Engineer: The surface this nanobody covers on its target, a PemK-like protein from Parabacteroides, is a patch of strands and loops mixing aromatic, aliphatic and charged side chains.

The target sequence is: MKVHQRDIIEVNYLFPDGTTKPHMAIVVSNDELQETEDFFYIAMISSKNYNPQYTYPLDNEMLTKPLSKKSYVICQLIGGYTERDVVKICSRIKSPAFQEVIEKIKQTIF

The starting nanobody is: QVQLVESGGGSVQAGGSLRLSCAASGQISRAYIFGWFRQAPGKEREGVAALFDALDLTYYADSVKGRFTVSLDNAKNTVYLQMNSLKPEDTALYYCAAARFDFFSNSGEKDYDYWGQGTQVTVSA

Here is the predicted structure of the unmutated complex.
Amino acid sequence: MKVHQRDIIEVNYLFPDGTTKPHMAIVVSNDELQETEDFFYIAMISSKNYNPQYTYPLDNEMLTKPLSKKSYVICQLIGGYTERDVVKICSRIKSPAFQEVIEKIKQTIF
Amino acid sequence: QVQLVESGGGSVQAGGSLRLSCAASGQISRAYIFGWFRQAPGKEREGVAALFDALDLTYYADSVKGRFTVSLDNAKNTVYLQMNSLKPEDTALYYCAAARFDFFSNSGEKDYDYWGQGTQVTVSA
Repeated sequence: MKVHQRDIIEVNYLFPDGTTKPHMAIVVSNDELQETEDFFYIAMISSKNYNPQYTYPLDNEMLTKPLSKKSYVICQLIGGYTERDVVKICSRIKSPAFQEVIEKIKQTIF
Repeated sequence: QVQLVESGGGSVQAGGSLRLSCAASGQISRAYIFGWFRQAPGKEREGVAALFDALDLTYYADSVKGRFTVSLDNAKNTVYLQMNSLKPEDTALYYCAAARFDFFSNSGEKDYDYWGQGTQVTVSA
């Protein structure tokens, strides 16, 4: 399933023992990466604000569709995924809020 | 470096309960993934439960779902396995394991990085 930057998706998260479970994430990479290399980068989303130093809270007004729970982007939990790992597209973060997410990721990692 | 020490094993009658503890020391965080495994005599080791606390994400093997619960006490750096409605088939050596977040979910060739020594659980008929 093709995805786009700023999409909020469910991906099949792979536990170390090979079992999988769907979990929400936000697509942070640009669309050209997926077109050329057949993968994209995400940041994980959680219902827990486990460490406010590294999280960005999502408000429903930032989203094209509301989420069922208060959610947080976990800005250091970055992973590489492919189209086959995508379960569904749930929502999309609006551009102004997305720029803030990218800035938080930059401050957390770089 | 992470070190894991299991405790709380023992003998119990069928239908009883036990709570296993896994004390983690060293450099760990809520971003670690924890797993419980078991190995019965003459059988291969199998996954029982897993917890990715930062994501509020848990997994249970079908054979234990609804009976076992995994949890983390962050203040004590201790992972628990609450085992209820125990059956003789649950008799095994139980291991705690830990792993760091994997950046590529589609690799398929990964494992837990750290393992405890195990704690014995024996369930009598």

Analyst: Every structure and binding outcome here is computed, and none is measured. Numbering runs sequentially along each chain, without an antibody scheme. The binder's CDR2 lies across target Tyr13, Phe15, His23 and Lys48, CDR1 reaches Pro16 and Tyr50, and CDR3 meets the strand around Gly80. Each variant is compared with the parent, the best design so far.

Engineer: Binder Leu57, in CDR2, packs against target Tyr13, Phe15, Lys21 and His23. Lys110, in CDR3, touches target Leu14 and Pro16 and hydrogen-bonds to the Leu14 backbone. Is Leu57Phe/Lys110Glu a stronger binder?

Analyst: No, it is predicted to be far weaker, with no reliable bound arrangement. A ring may crowd the leucine's site, or the charge reversal may be responsible.

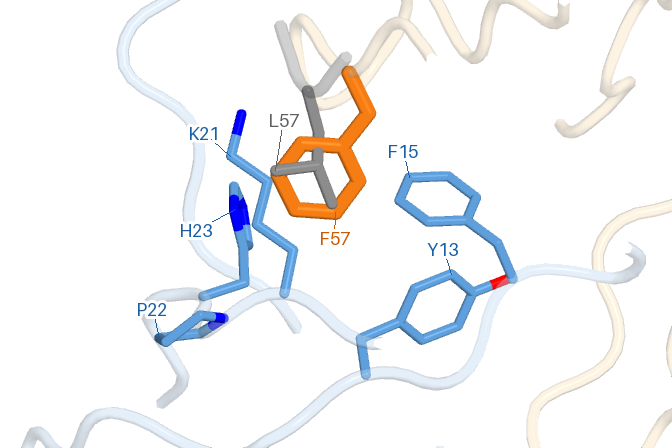
Leu57Phe beside target Tyr13, Phe15, Lys21 and His23, with the old side chain gray, the new one orange and target residues blue. Each close-up shows one of several predicted models, with close polar atoms joined by dashes; the text goes by what most predictions agree on, which may be fewer bonds.

Engineer: Characterise Leu51Phe/Lys110Gln, which replaces that same lysine and a CDR2 leucine with no steady target contact.

Analyst: Greatly impaired binding is predicted, again without a credible complex. Losing the lysine is common to both variants, but Phe51 could separately disturb the loop.

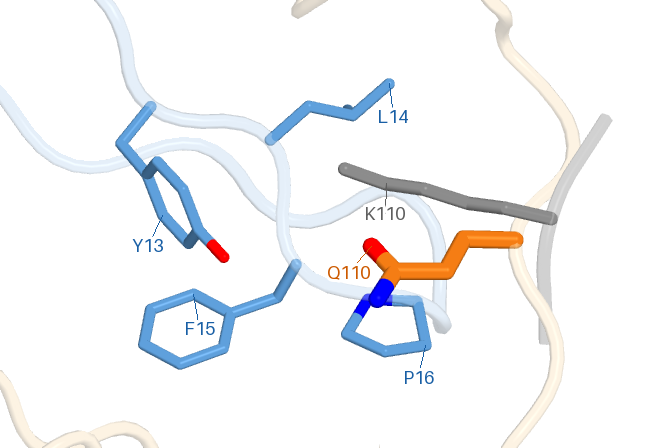
Lys110Gln with target Tyr13, Leu14, Phe15 and Pro16.

Engineer: Binder Thr58, in CDR2, makes a backbone hydrogen bond to target Lys21, and CDR3's Phe101 rests on target Met44, Leu77 and Ile78. How do you classify the effect of Thr58Tyr/Phe101Pro?

Analyst: Predicted binding increases, and this becomes the parent. Tyr58 keeps the backbone bond. Pro101 only grazes target Tyr13, but binder Ile33 and Phe103 now pack against that tyrosine and Asp102 gains a backbone hydrogen bond to it. Proline may shape CDR3 favorably, though Tyr58 could also contribute.

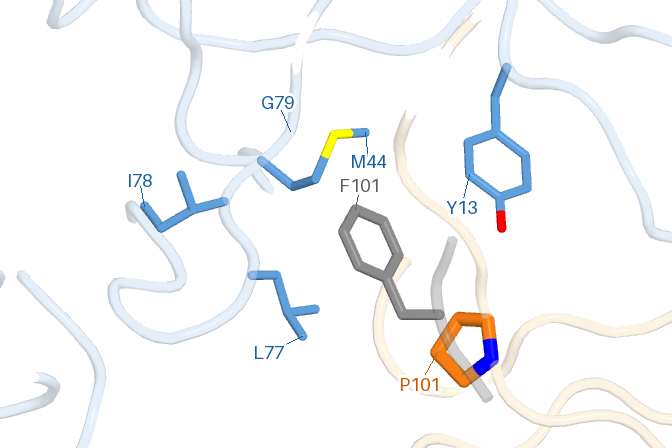
Phe101Pro with target Tyr13, Met44, Leu77 and Ile78.

Engineer: CDR1's Ile33 now contacts target Tyr13, Phe15 and Pro16, and Leu57 keeps its four partners. Does binding get worse or better with Ile33Leu/Leu57Arg?

Analyst: Much worse, most likely, as no dependable complex is predicted. Arginine would bring a long, charged side chain among aromatic rings and near target Lys21, although Leu33 may also fit poorly.

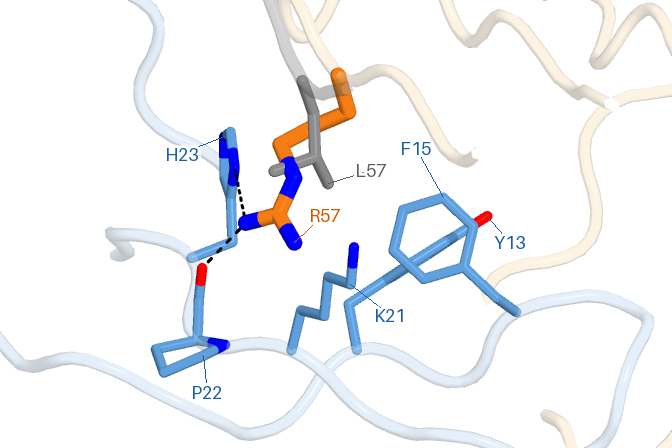
Leu57Arg with target Tyr13, Phe15, Lys21 and His23.

Engineer: CDR1's Arg30 lies against target Tyr50. True or false: replacing it and Leu57, in Arg30Lys/Leu57Tyr, costs binding.

Analyst: True, the predicted loss is large and the placement uncertain. Lysine preserves the charge, so suspicion falls on another bulky residue at binder position 57.

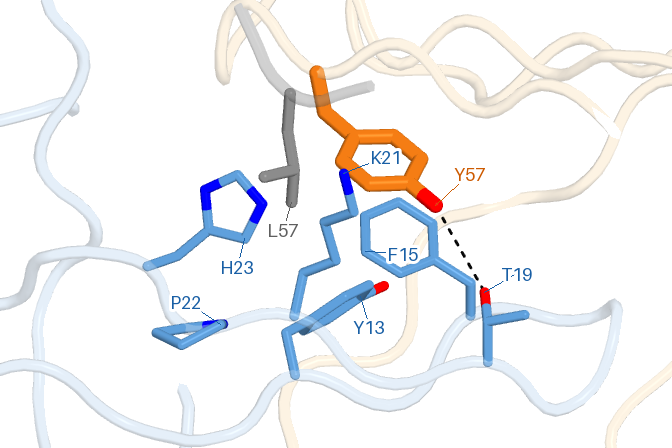
Leu57Tyr with target Tyr13, Phe15, Lys21 and His23.

Engineer: In CDR3, Phe104 covers target Gly79 and Gly80, and Asp111 shares a backbone hydrogen bond with target Pro16. Judge Phe104Gly/Asp111His: does binding drop?

Analyst: Yes, it is predicted to drop. His111 keeps its bond, but Gly104 only brushes the target, and binder Phe103 loses its backbone bond to Gly80. Glycines leave a strand exposed for a flat ring to cover, so removing the ring probably loosens the loop.

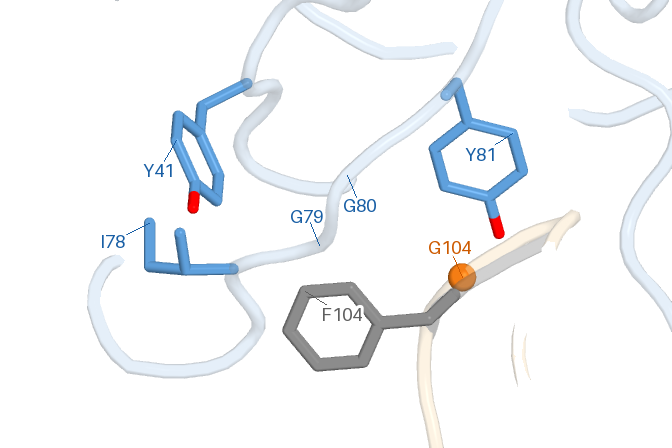
Phe104Gly with target Tyr41, Gly79, Gly80 and Tyr81.

Engineer: In CDR2, Phe52 touches target Tyr13, while Ala54 touches target Tyr50 and hydrogen-bonds through its backbone to Ser46. Is Phe52Ile/Ala54Val stronger?

Analyst: Yes, it is predicted to be stronger, and it becomes the parent. Ile52 reaches both target Tyr13 and Phe15, though binder Ile33 leaves Tyr13. Val54 keeps the Ser46 bond and cedes Tyr50 to binder Asp53, while binder Phe104 gains target Tyr41. A branched aliphatic residue may nest better between the rings, but neither replacement is isolated.

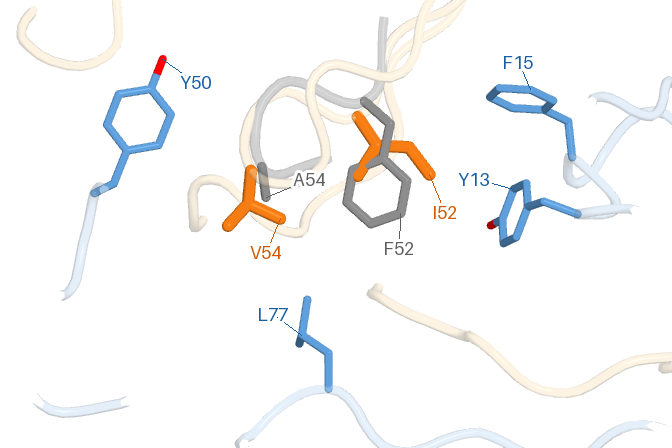
Ala54Val and Phe52Ile with target Tyr13, Phe15, Tyr50 and Leu77.

Engineer: Binder Ile33 sits on target Phe15 and Pro16, and Val54 has only that Ser46 bond. Characterise Ile33Val/Val54Ala.

Analyst: Improved predicted binding, making this the parent. Val33 holds both contacts, and the restored Ala54 takes Tyr50 back from Asp53. Binder Arg30 bonds to the Tyr50 backbone and Ala31 reaches target Leu77, although Ile52 loses Phe15. Smaller side chains may let both loops settle closer.

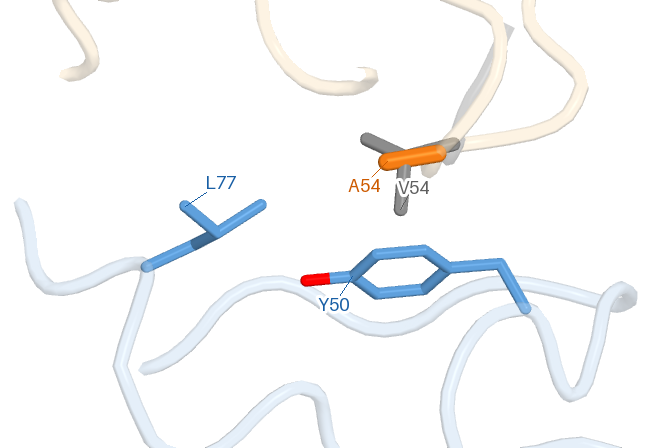
Val54Ala with target Tyr50 and Leu77.

Engineer: Binder Arg30 now packs on and bonds to target Tyr50, despite the like charge of target Lys48 nearby. Leu57 still meets Tyr13, Phe15, Lys21 and His23. Classify the effect of Arg30Ser/Leu57Ile.

Analyst: Predicted binding decreases. Ser30 hardly reaches Tyr50, Ile57 retains only Phe15 and His23, and binder Leu55 loses target His23 and Ser46. Lost contacts apparently outweigh any relief from charge repulsion.

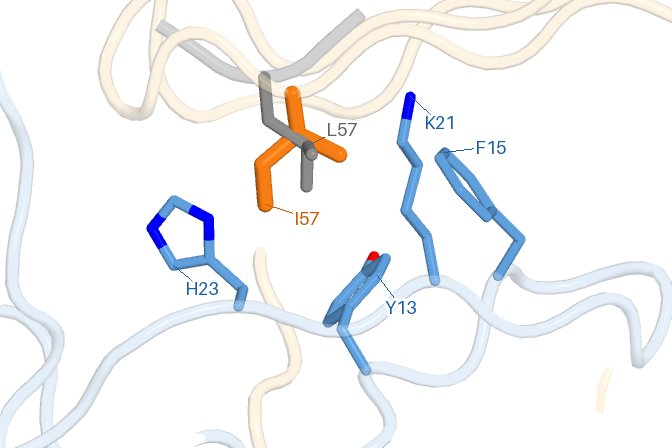
Leu57Ile with target Tyr13, Phe15, Lys21 and His23.

Engineer: CDR2's Asp56 hydrogen-bonds to target Ser47 and forms a salt bridge with Lys48. Is binding worse or better when it changes along with Leu57, in Asp56Leu/Leu57Phe?

Analyst: Far worse, most likely, with no trustworthy predicted complex. Leucine cannot form a salt bridge, and phenylalanine may again be too bulky.

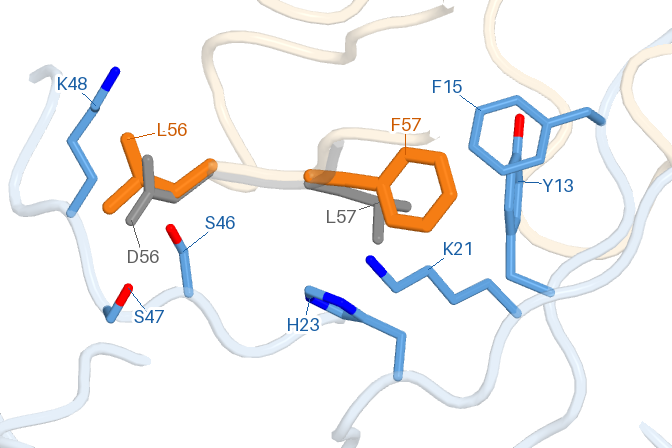
Leu57Phe and Asp56Leu laid onto the parent's pose, with target Tyr13, Phe15, His23, Ser47 and Lys48.

Engineer: CDR2's Asp53 also pairs with target Lys48, by salt bridge and backbone hydrogen bond, while Asp111 now only skims Pro16. True or false: Asp53Arg/Asp111Ile costs binding.

Analyst: True, much is predicted to be lost. Ile111 remains marginal, but Arg53 gives up Lys48 and scarcely touches Tyr50, and CDR1 loses contacts too. Putting a positive charge beside the target's lysine is the likelier cause.

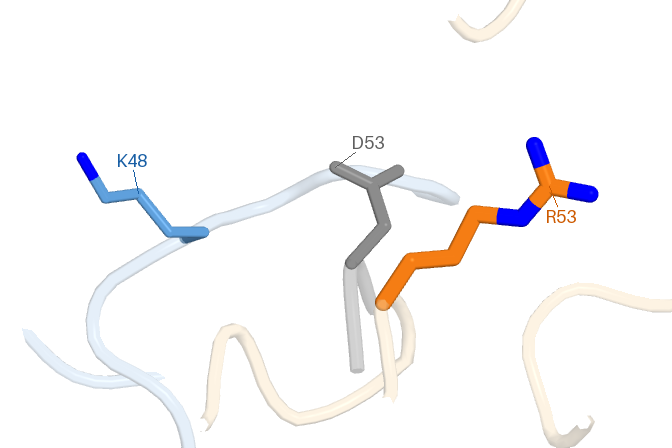
Asp53Arg with target Lys48.

Engineer: CDR2's Leu55 nestles among target His23, Met44 and Leu77, with a backbone bond to Ser46, and Arg30 holds Tyr50. Does binding drop with Arg30Tyr/Leu55Gly?

Analyst: Yes, steeply in the prediction. Tyr30 keeps Tyr50 and bonds to target Gln76, but Gly55 offers only a backbone bond to His23, and both CDR2 aspartates lose contacts with Lys48. Emptying a hydrophobic site plausibly unseats the loop.

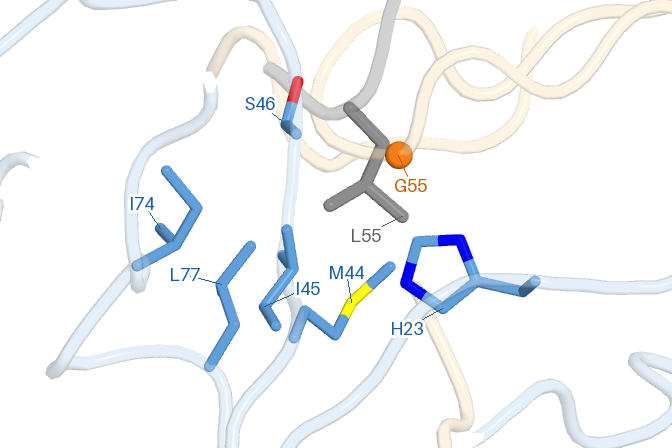
Leu55Gly with target His23, Met44, Ser46 and Leu77.

Engineer: Binder Phe104 now spans target Phe39, Tyr41, Gly79 and Gly80. Its neighbor Ser105 pairs backbones with target Gly80, touches Tyr81 and hydrogen-bonds to Asp85. Is Phe104Pro/Ser105Ile stronger?

Analyst: No, it is predicted to be much weaker. Pro104 just grazes Gly80, and Ile105 contacts Phe39 and Gly80 without either hydrogen bond. Losing both the ring and the polar anchoring probably explains it.

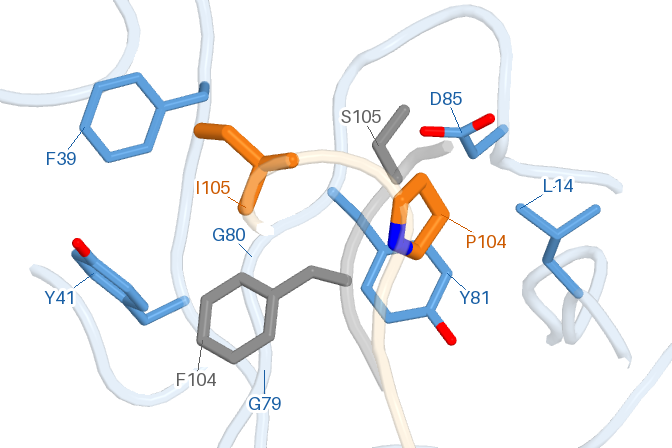
Phe104Pro and Ser105Ile with target Phe39, Tyr41, Gly80, Tyr81 and Asp85.

Engineer: CDR3's Asn106 makes only faint contact with target Leu14, and Arg30 still bonds to Tyr50. Characterise Arg30Val/Asn106Leu.

Analyst: Severely impaired predicted binding. Val30 touches Tyr50 without the bond, while Leu106 gains target Tyr13, Pro16 and a backbone bond to Leu14. However, the nanobody shifts: its Val33 leaves target Phe15 and Pro16, and its Asp62 approaches target Asp17. The local gains seem to come at the expense of the wider fit.

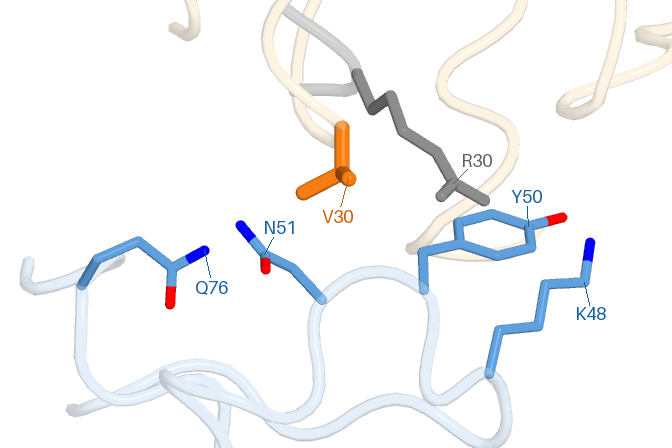
Arg30Val with target Lys48, Tyr50 and Gln76.

Engineer: Binder Phe104 and Ser105 still hold the target around Gly80 and Asp85. Classify the effect of Phe104Gln/Ser105Leu.

Analyst: Predicted binding decreases greatly. Gln104 touches Gly79 and bonds to the Gly80 backbone, but loses Phe39 and Tyr41. Leu105 keeps the backbone pairing yet presses a nonpolar group against Asp85. Each site probably gets the opposite of the chemistry it suits.

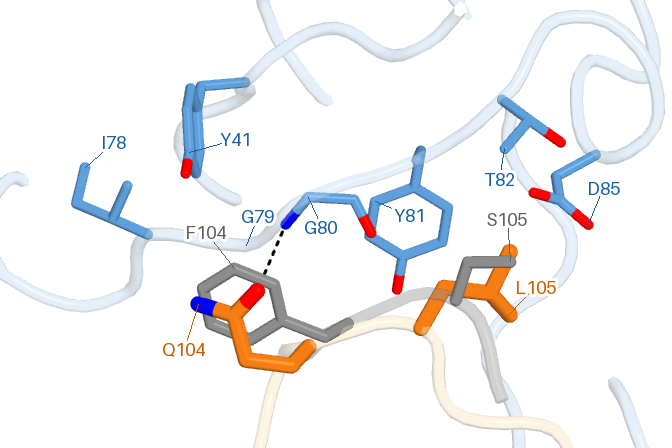
Ser105Leu and Phe104Gln with target Tyr41, Gly79, Gly80, Tyr81 and Asp85.

Engineer: Binder Leu55 and Leu57 both touch target His23, with Leu55 also reaching Met44 and Leu77. Is binding worse or better with Leu55Ala/Leu57Ile?

Analyst: Much worse, the prediction suggests. Ile57 keeps all four of the leucine's partners this time, whereas Ala55 has only a backbone bond to His23. That points toward the lost packing at position 55.

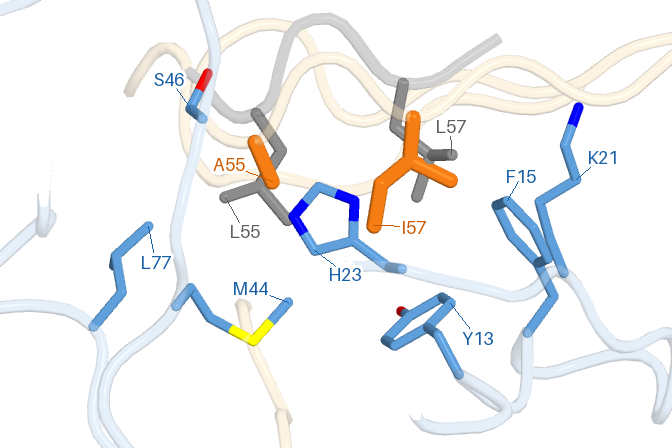
Leu57Ile and Leu55Ala with target Tyr13, Phe15, His23, Met44 and Leu77.

Engineer: Binder Ile52 touches target Tyr13, and Leu55 occupies its site by Met44. True or false: Ile52Leu/Leu55Tyr costs binding.

Analyst: True, a large loss is predicted. Leu52 retains Tyr13, but Tyr55 lies against target Ile74 and Leu77, abandoning His23 and Met44, and the backbone bonds to Ser46 disappear. The site seems to need a close match in size, since both smaller and larger residues lose its packing.

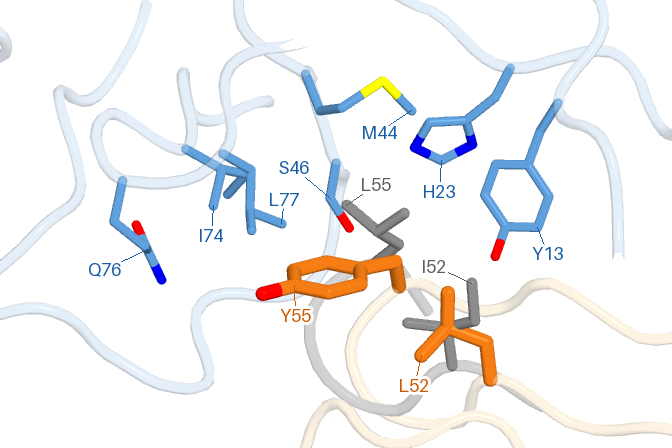
Leu55Tyr and Ile52Leu with target Tyr13, His23, Met44, Ile74 and Leu77.

Engineer: In CDR3, Asp102 lightly touches target Tyr13, while Phe103 packs against Tyr13, Met44 and Leu77 and pairs backbones with Gly80. Does binding drop with Asp102Ile/Phe103Tyr?

Analyst: Yes, it is predicted to fall sharply. Ile102 makes no steady contact, Tyr103 keeps only Tyr13, and binder Phe104 loses target Phe39 and Tyr41. The added hydroxyl may be unwelcome in this hydrophobic site, or Ile102 may reshape the loop.

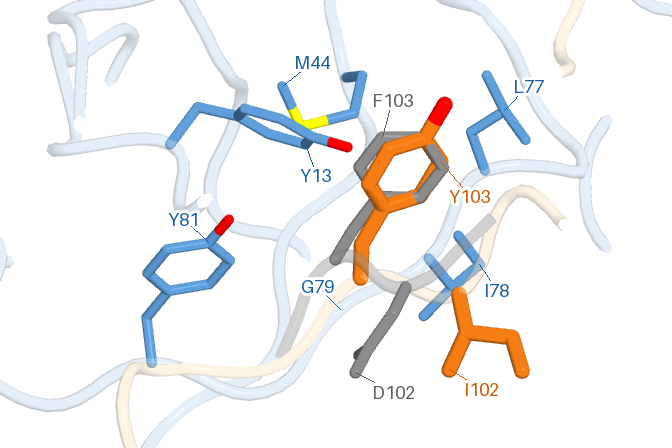
Phe103Tyr and Asp102Ile with target Tyr13, Met44 and Leu77.

Engineer: Which design is best overall?

Analyst: The one carrying Ile33Val/Phe52Ile/Thr58Tyr/Phe101Pro, with Ala54 restored. It is predicted to bind far better than the start, with a confidently modelled interface.

Its sequence is: QVQLVESGGGSVQAGGSLRLSCAASGQISRAYVFGWFRQAPGKEREGVAALIDALDLYYYADSVKGRFTVSLDNAKNTVYLQMNSLKPEDTALYYCAAARPDFFSNSGEKDYDYWGQGTQVTVSA

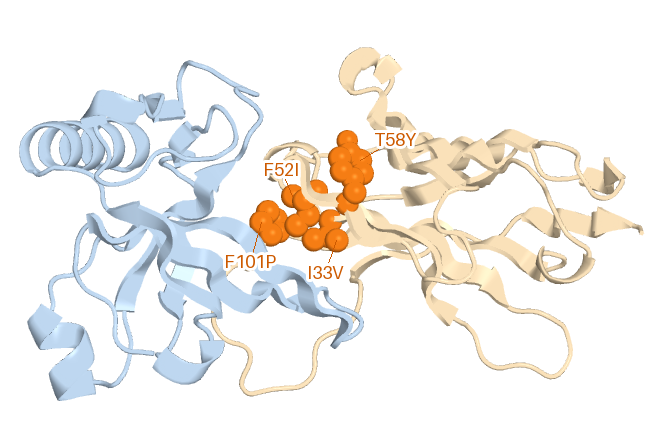
The whole final complex, with the target pale blue, the binder pale orange and side chains that differ from the start as orange spheres.

Engineer: What does this target want from a binder?

Analyst: Replacements come in pairs, so individual preferences are inferences. In CDR2, the predictions favor leucines at 55 and 57, filling the sites on either side of target His23, and aspartates at 53 and 56 facing target Lys48. In CDR3, they favor Phe103 against target Tyr13, Met44 and Leu77, Phe104 over the glycines, and a small, polar Ser105 bonding to target Gly80 and Asp85. Compact residues at binder 33, 52 and 54, with Pro101 and Tyr58, accompany the gains, and no variant replacing Arg30 or Lys110 improves on its parent.

The predictions argue against bulky residues at 57, shrinking or enlarging 55, a positive charge at 53, removing the ring at 104, and large hydrophobic residues at 105. They favor keeping the backbone hydrogen bonds of both loops over adding contacts that displace them.